# Substitutions in an antibody Fv against an Azospirillum nucleotidyltransferase domain

A protein surface that interleaves carboxylates with tyrosines and aliphatic side chains poses a chemical problem: a binder must cover the nonpolar groups without stranding the charges away from water. The site examined here, a largely helical patch on a nucleotidyltransferase domain-containing protein from Azospirillum sp., was such a surface. All structures and binding outcomes were computed from models, not measured.

Target sequence: MPDTLTKKVPDPLALDVVRELKARLQRRFGDRLVAVYLFGSRARGDHRPDSDTDVAVFLEEEENDPVEERYDVIDDSYDLLLERGLYIQPWTLPEGARQDPRRYRCGPLVASILRDGIQV

Starting Fv: VH: EVKLVESGGGLVKPGGSLKLSCAASGFTFRNYFMSWVRQTPEKRLEWVVSIYPRGEALYLDSVKGRFTVSRDNARNILYLQMTSLRSEDTAMYFCARIKVTPGTLNYHLDVWGAGTSVTVSS VL: DVLMTQTPLSLPVSLGDQASISCRSSQTLLKSNGTTQLDWFLQKPGQSPKLLIYKVSERASGVPDRFSGSGSGTDFTLKISRVEAEDLGVYYCFQMLNHQGTFGGGTKLEIK

Here is the predicted structure of the unmutated complex.
């Protein structure tokens, strides 16, 4: 019986894929990419084979193109789905929310990521 | 055999609403971008909207705020909720699959349905 | 937004002729990764559009080799080396740079 389901071991495949995603995002955003986290069930180790791979992408804020940046992150994630077969759910988040979650609507999510996520 | 079947078209007055459906089969629907493309009576083709596998969407500017695309990945159905319809929205509406070329992010409308007709008229 | 201009609007031909259709974009379609997304569709009478050519020159599955695509930057051409009756219909070029698609206005290939 699965009483060893207290698996706190992150999914190694998910970590490998998220490291590759980070490398691609580093090329795209340069110094504006501040941090990338794996979070959710694959970070906790309680995922199913068909679970999403939840990824937080923290960017320095720019006022001009927030919608385009979100779609650029989604595109790089989808490219990895096509190559590696692992479905990534990316979350493009402002770096300010890591510094002061109370200022942001996404603050509760960011707090959860900082508590339970794995920085890659 | 990849198959896309649209339904829900009809005649509606200006300002009215319609919801289109597209039933998909023969492929792993939840992994594909999907699109609605319309053809006006003048035979002009217009891309209307694309939706990512997990629901993010990009719209033609003239429909933004009036049209909402959605998908049910468990049932393999793509939807287009249309509101505040105008005579300019009169068209044949096609459901289309987008195939993405790995590593290059080139987007190809590789499979189309037969379309469903929408007429917005007084 | 990217404007796509096709010429001619109508192209009358005899069976067996070569046909050539032009598509021009208002800005380069060359992406930073060196690829170009320019696709061609054929819509036969009473049917939905069907993908013929993608990435400028790649034939879609089942498309005969009498269809060829070429071009770069802003200028693109679709050629049919020997027109057959099944080739008649309306041809559209298409781009989706920056996730926003636009079609050309169409070129009707017709007899005579």
């Amino acid at each position: 019986m699965p009483d060893t389901l207290t698996k706190k071991v992150p999914d190694p495949l998910a970590l490998d894929v998220v490291r590759e995603l980070k490398a691609r995002l580093q090329r795209r955003f340069g110094d504006r990419l501040v941090a990338v986290y794996l979070f959710g069930s694959r970070a906790r180790g309680d995922h199913r084979p068909d679970s999403d791979t939840d990824v937080a992408v923290f960017l320095e804020e720019e006022e001009n193109d927030p919608v385009e940046e979100r779609y650029d992150v989604i595109d790089d994630s989808y490219d990895l789905l096509l190559e590696r077969g692992l479905y990534i759910q990316p979350w493009t988040l402002p770096e300010g929310a890591r510094q002061d979650p109370r200022r942001y609507r996404c603050g509760p999510l960011v707090a959860s990521i900082l508590r339970d996520g794995i920085q890659v | 055999e990849v198959k896309l079947v649209e339904s829900g078209g009809g005649l509606v007055k200006p300002g009215g609403s319609l919801k289109l459906s597209c039933a998909a089969s023969g492929f792993t629907f939840r992994n594909y971008f999907m699109s609605w493309v319309r053809q006006t009576p003048e035979k002009r083709l217009e891309w209307v909207v694309s939706i990512y596998p997990r629901g993010e969407a990009l719209y033609l500017d003239s429909v933004k705020g009036r049209f909402t695309v959605s998908r049910d990945n468990a049932r393999n159905i793509l939807y287009l909720q249309m509101t505040s319809l105008r005579s300019e929205d009169t068209a044949m509406y096609f459901c289309a699959r987008i195939k993405v070329t790995p590593g290059t992010l080139n987007y190809h409308l590789d499979v189309w349905g037969a379309g469903t007709s929408v007429t917005v008229s007084s | 937004d990217v404007l796509m201009t096709q010429t001619p609007l109508s192209l009358p031909v005899s069976l067996g002729d070569q046909a050539s259709i032009s598509c021009r974009s208002s800005q380069t379609l060359l992406k930073s990764n060196g690829t170009t997304q320019l696709d061609w569709f054929l819509q036969k009478p009473g049917q939905s559009p069907k993908l013929l050519i993608y990435k400028v020159s790649e034939r879609a599955s089942g498309v005969p080799d009498r269809f060829s695509g070429s071009g770069s930057g802003t200028d693109f051409t679709l050629k049919i080396s020997r027109v057959e009756a099944e080739d008649l219909g309306v041809y559209y070029c298409f781009q989706m740079l920056n996730h926003q698609g636009t079609f050309g206005g169409g070129t009707k290939l017709e007899i005579k």

Numbering ran sequentially along each chain. Antibody residues are labelled heavy or light, and unlabelled residues belong to the target. Each variant was built on and compared with the baseline, the best design up to that point.

## 1. CDR-H1 and CDR-L3

Heavy F33L with light H99R was predicted to boost binding greatly, and became the baseline. Light H99 had hydrogen-bonded to D75. The longer, cationic arginine formed salt bridges with E68, D72 and D75 and engaged Y71, plausibly suiting this acidic stretch. Heavy position 33 lay against Y78 before and after. This variant alone could not apportion the gain.

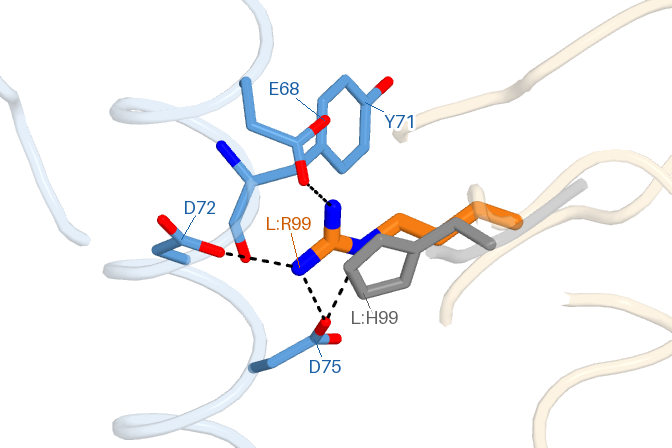
Light H99R with target E68, Y71, D72 and D75; in close-ups, old side chains are gray, new ones orange and target residues blue. Dashes in these pictures mark polar contacts in a single prediction; some don't hold up in repeat predictions, and the text doesn't count them.

## 2. CDR-H2

With heavy R54Y, the modelled interaction got weaker. Tyrosine replaced the salt bridge to D52 with a hydrogen bond and rested against D52, Y87 and Q89. Heavy R30 and heavy N31 lost hydrogen bonds to Y87, so the cost may have extended beyond the substituted position.

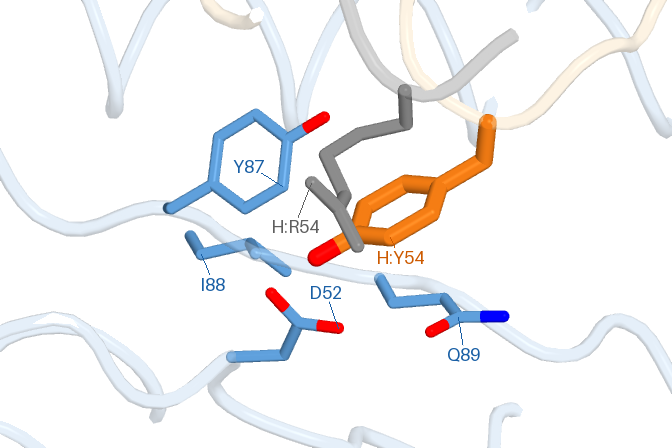
Heavy R54Y with target D52, Y87 and Q89.

## 3. CDR-H2 and CDR-L3

Heavy P53F, heavy R54W and light R99D together ranked far worse. The complex could not be modelled reliably, leaving the new contacts unknown. Aspartate would be expected to repel the carboxylates that light R99 had paired with, and the larger rings may have crowded Y78 and Y87.

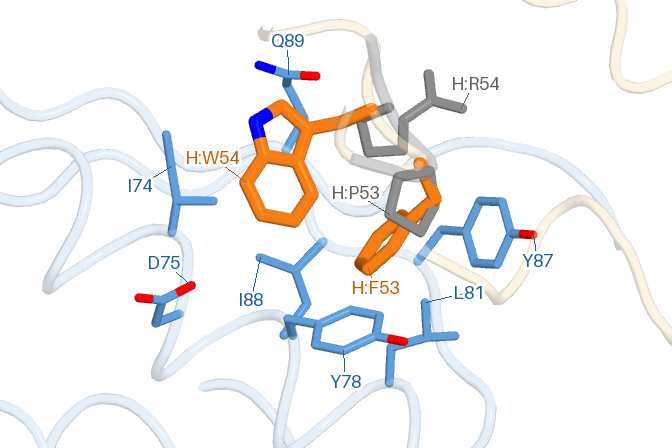
Heavy R54W and P53F, laid onto the earlier design's pose, with target Y78, Y87 and Q89.

## 4. CDR-H1, CDR-H2 and CDR-L3

Combining heavy Y32F, heavy R54W and light L97I was computed to be strongly unfavorable. Tryptophan gave up the D52 salt bridge and lay across I74, Y78, Q89 and P90, while heavy Y52 lost its packing against D75. The indole may have disturbed its neighbors. The other substituted positions made little or no contact, but were not tested separately.

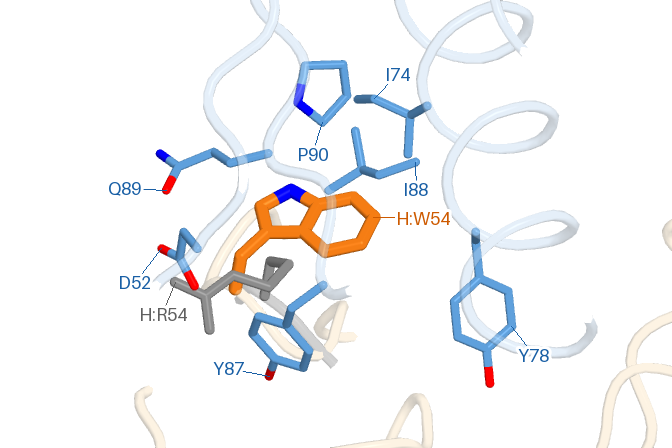
Heavy R54W with target D52, I74, Y78, Q89 and P90.

## 5. CDR-H2, CDR-H3 and CDR-L1

The variant carrying heavy R54G, heavy T101D and light L30V ranked better, and all three substitutions were carried forward. Glycine lost the D52 salt bridge but hydrogen-bonded to Y87 through its backbone. Heavy P53 now met Y87, heavy N31 met L81, and heavy R30 released Y87. Heavy D101 only grazed L82, and light V30 had no lasting contact. The loop may have settled more comfortably, though no single substitution could be credited.

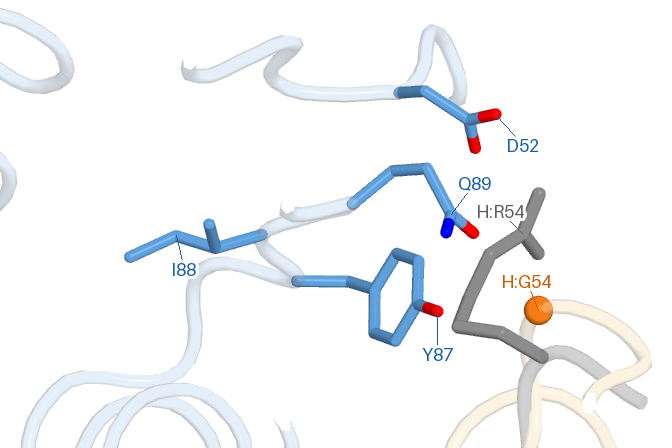
Heavy R54G with target D52, Y87 and Q89.

## 6. CDR-H2

Heavy Y52G, G54A and L58D were jointly predicted to diminish binding severely. No dependable binding geometry emerged. In the baseline, heavy Y52 had covered Y71, I74 and D75 and hydrogen-bonded to D75, while heavy L58 leaned on Y71. Removing that nonpolar cover and adding a carboxylate was a plausible cause.

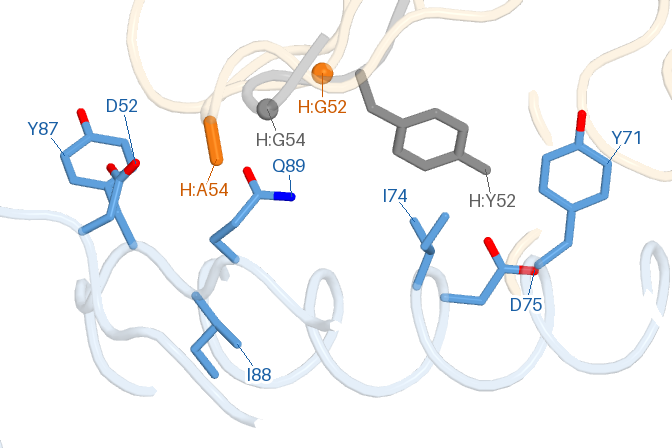
Heavy G54A and Y52G with target Y71, I74, D75 and Y87.

## 7. CDR-H2

Heavy G54F left predicted binding essentially unchanged, and glycine was retained. The ring lay against D52, Y87, I88 and Q89, but the position's backbone hydrogen bond to Y87 disappeared, as did the contact between heavy N31 and L81. Gains and losses apparently cancelled.

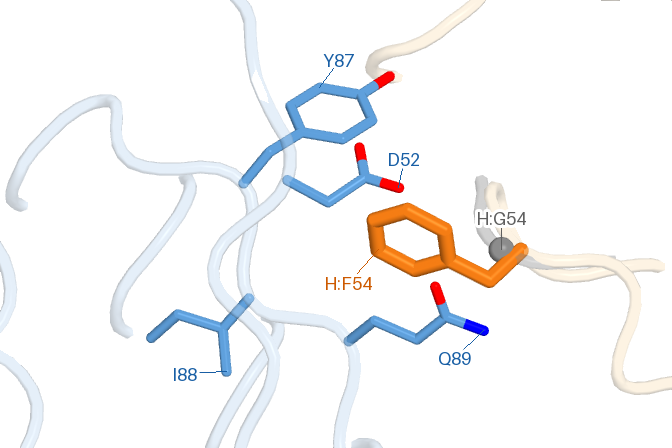
Heavy G54F with target D52, Y87, I88 and Q89.

## 8. The heavy-chain loops

After heavy N31H, L58V and D101G, the modelled interaction became much weaker. Histidine preserved the backbone hydrogen bond to Y78 and the contact with L81, valine still met Y71, and glycine remained peripheral. These nearly unchanged contacts did not explain the loss.

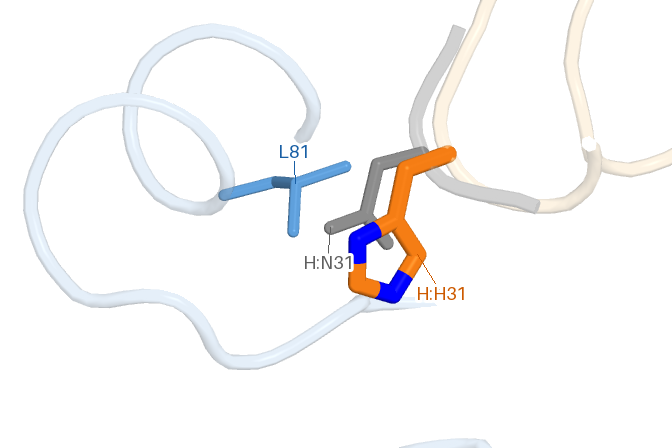
Heavy N31H with target L81.

## 9. CDR-H2 and CDR-H3

Heavy Y52G paired with heavy V100G ranked much worse. Heavy G52 made none of the tyrosine's contacts with Y71, I74 and D75, and heavy G100 merely brushed Y78 and L82, where valine had packed. Light R99 also lost its salt bridge to D72. New contacts from heavy L105 and heavy Y107 to Y78 apparently could not replace the missing side chains.

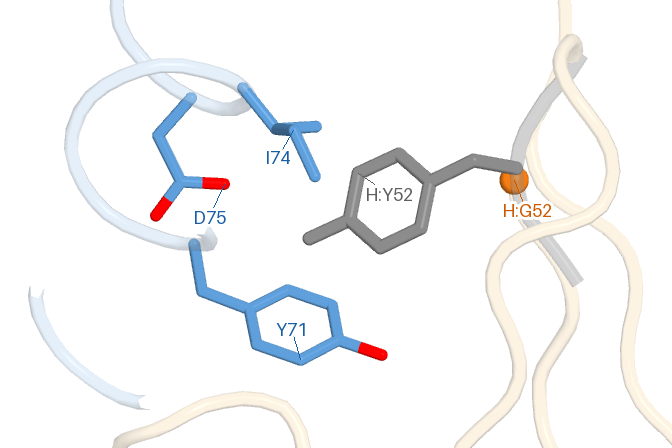
Heavy Y52G with target Y71, I74 and D75.

## 10. The heavy-chain loops

Together, heavy Y32N, E56D and V100D were computed to be neutral, and were not adopted. Heavy D56 exchanged a hydrogen bond to Q89 for a salt bridge to R70, and heavy R30 paired with D52. Heavy D100 still met Y78 and L82 but put a like charge near D79, while heavy N32 remained marginal. The new ion pairs may have offset that repulsion and the lost contacts of heavy P53 and heavy G54 with Y87.

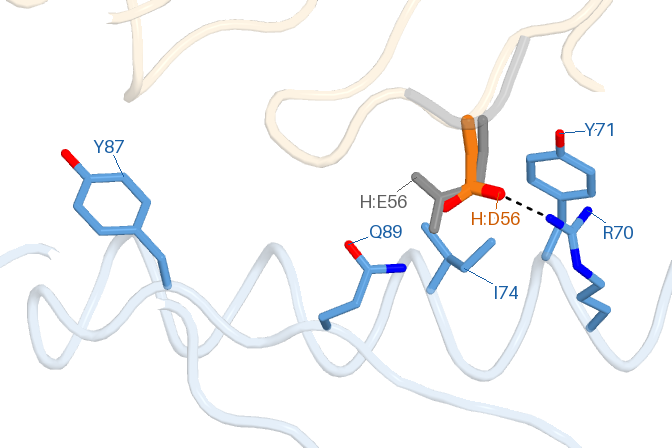
Heavy E56D with target R70, Y71, I74 and Q89.

## 11. CDR-H3 and CDR-L3

Heavy Y107R with light R99I was predicted to diminish binding. Heavy R107 converted a hydrogen bond with D75 into a salt bridge. Light I99, however, scarcely reached Y71 and could not pair with D72 or D75. Losing those ion pairs probably outweighed the new one.

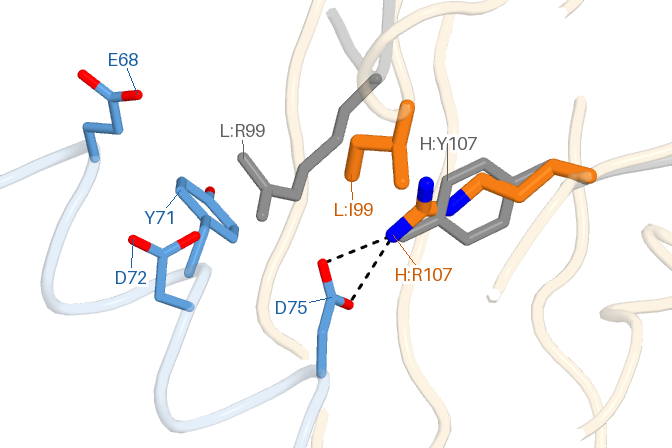
Light R99I and heavy Y107R with target E68, Y71, D72 and D75.

## 12. CDR-H3

Heavy L105V ranked worse. Leucine had spanned D75 and D79, whereas the shorter valine reached only D75. Side-chain length appeared to matter here, even against acidic residues.

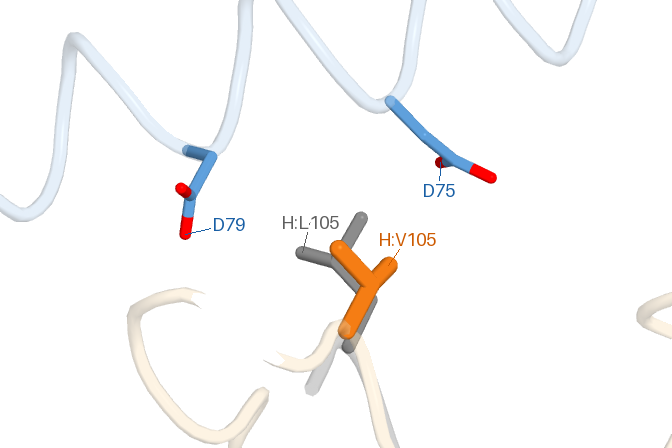
Heavy L105V with target D75 and D79.

## 13. CDR-H2 and CDR-H3

With heavy Y52T and L105S, the modelled interaction weakened sharply. Threonine only skimmed I74, abandoning Y71 and D75. Serine hydrogen-bonded to D75 but no longer reached D79. Heavy A57 also lost its backbone hydrogen bond to Y71, and heavy V100 left L82. Small hydroxyl-bearing residues seemed unable to fill the vacated space.

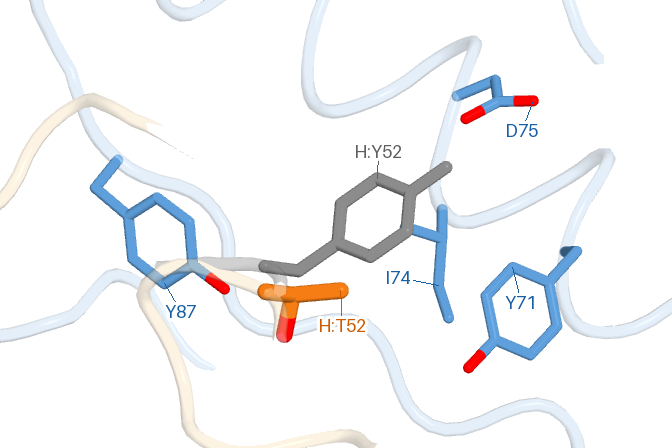
Heavy Y52T with target Y71, I74 and D75.

## 14. CDR-H3

On its own, heavy Y107R was computed to be favorable, and it entered the baseline. A salt bridge replaced the tyrosine's hydrogen bond to D75, this time with light R99 still present. The acidic stretch apparently accommodated another cation, which pointed to light R99I as the liability in variant 11.

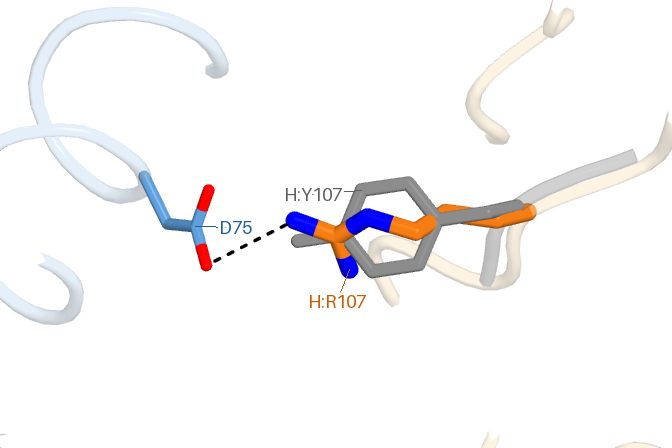
Heavy Y107R with target D75.

## 15. CDR-H3

Heavy P102K and G103E together were predicted to reduce binding drastically. Lysine met E83 instead of L82, glutamate lost the glycine's backbone hydrogen bond to D79, and heavy L105 came away from D75. Proline and glycine may have maintained the loop's shape, and a carboxylate near D79 could have added repulsion.

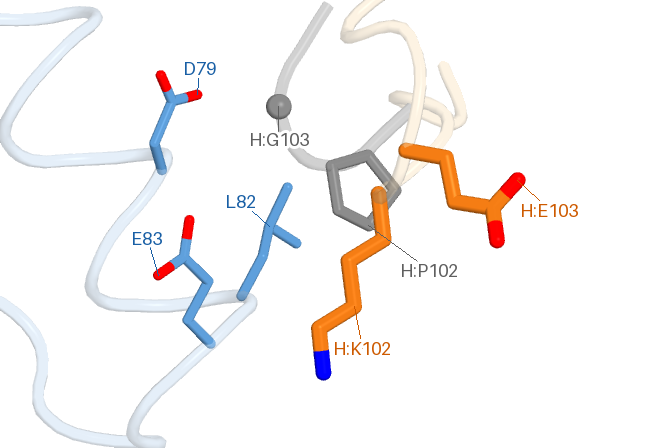
Heavy P102K and G103E with target D79, L82 and E83.

## 16. CDR-H1

The reversion heavy L33F ranked far worse. Both residues lay against Y78, so the contacts offered no explanation, although leucine may simply have fitted the space better. This isolated change suggested that heavy F33L had contributed to the gain in variant 1.

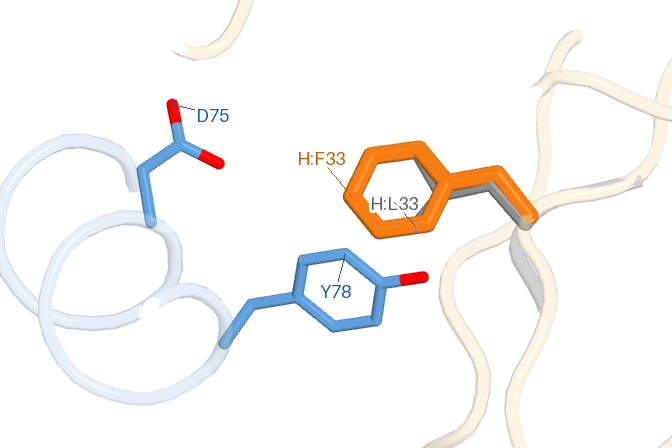
Heavy L33F with target D75 and Y78.

## 17. CDR-H2

Heavy G54D made the modelled interaction weaker. Aspartate kept the backbone hydrogen bond to Y87 and touched Q89, while heavy E56 traded its bond to Q89 for contacts with R70 and Y71. The cause was unclear, though a carboxylate may have been poorly suited to the vicinity of D52.

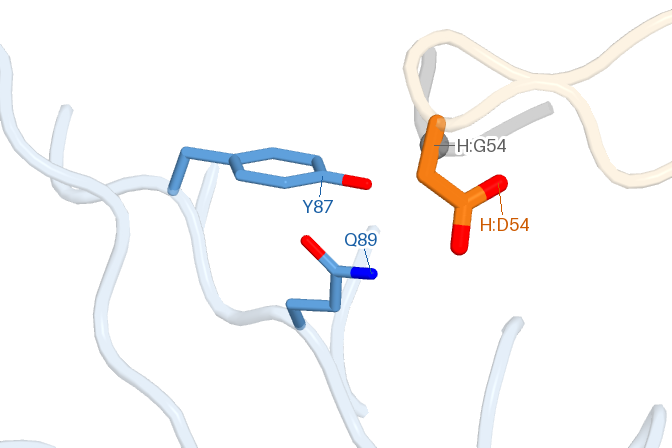
Heavy G54D with target Y87 and Q89.

## The resulting design and the target's preferences

Variant 14 was the best overall and ranked far better than the starting Fv, with a confidently modelled interface. It carried heavy F33L, R54G, T101D and Y107R, plus light L30V and H99R.

Final Fv: VH: EVKLVESGGGLVKPGGSLKLSCAASGFTFRNYLMSWVRQTPEKRLEWVVSIYPGGEALYLDSVKGRFTVSRDNARNILYLQMTSLRSEDTAMYFCARIKVDPGTLNRHLDVWGAGTSVTVSS VL: DVLMTQTPLSLPVSLGDQASISCRSSQTLVKSNGTTQLDWFLQKPGQSPKLLIYKVSERASGVPDRFSGSGSGTDFTLKISRVEAEDLGVYYCFQMLNRQGTFGGGTKLEIK

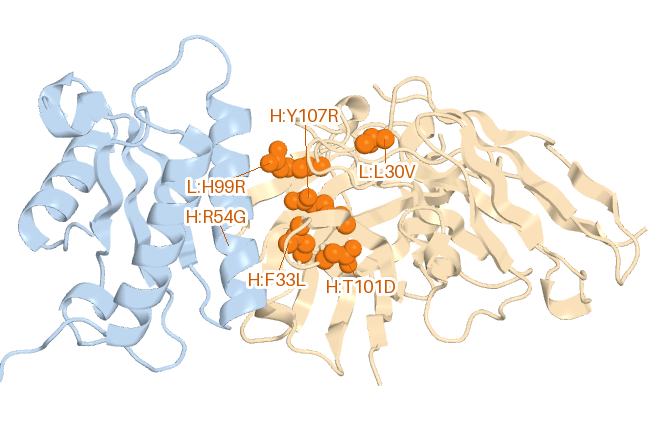
The final complex, with target in pale blue, binder in pale orange and side chains that differ from the start as orange spheres.

The predictions favored long cationic side chains against the acidic stretch: arginine at light 99 for E68, D72 and D75, and at heavy 107 for D75. They also favored well-fitted nonpolar cover, with leucine at heavy 33 against Y78 and at heavy 105 across D75 and D79. Tyrosine at heavy 52, covering Y71 and I74 while bonding to D75, and the proline–glycine pair at heavy 102–103, beside L82 and D79, appeared worth keeping, although they were only replaced in combinations. Heavy 54 did not require a salt bridge, and glycine and phenylalanine ranked alike there.

The predictions argued against removing the charge at light 99, shortening heavy 52 or 105, restoring phenylalanine at heavy 33, and placing tyrosine, aspartate or, less certainly, tryptophan at heavy 54.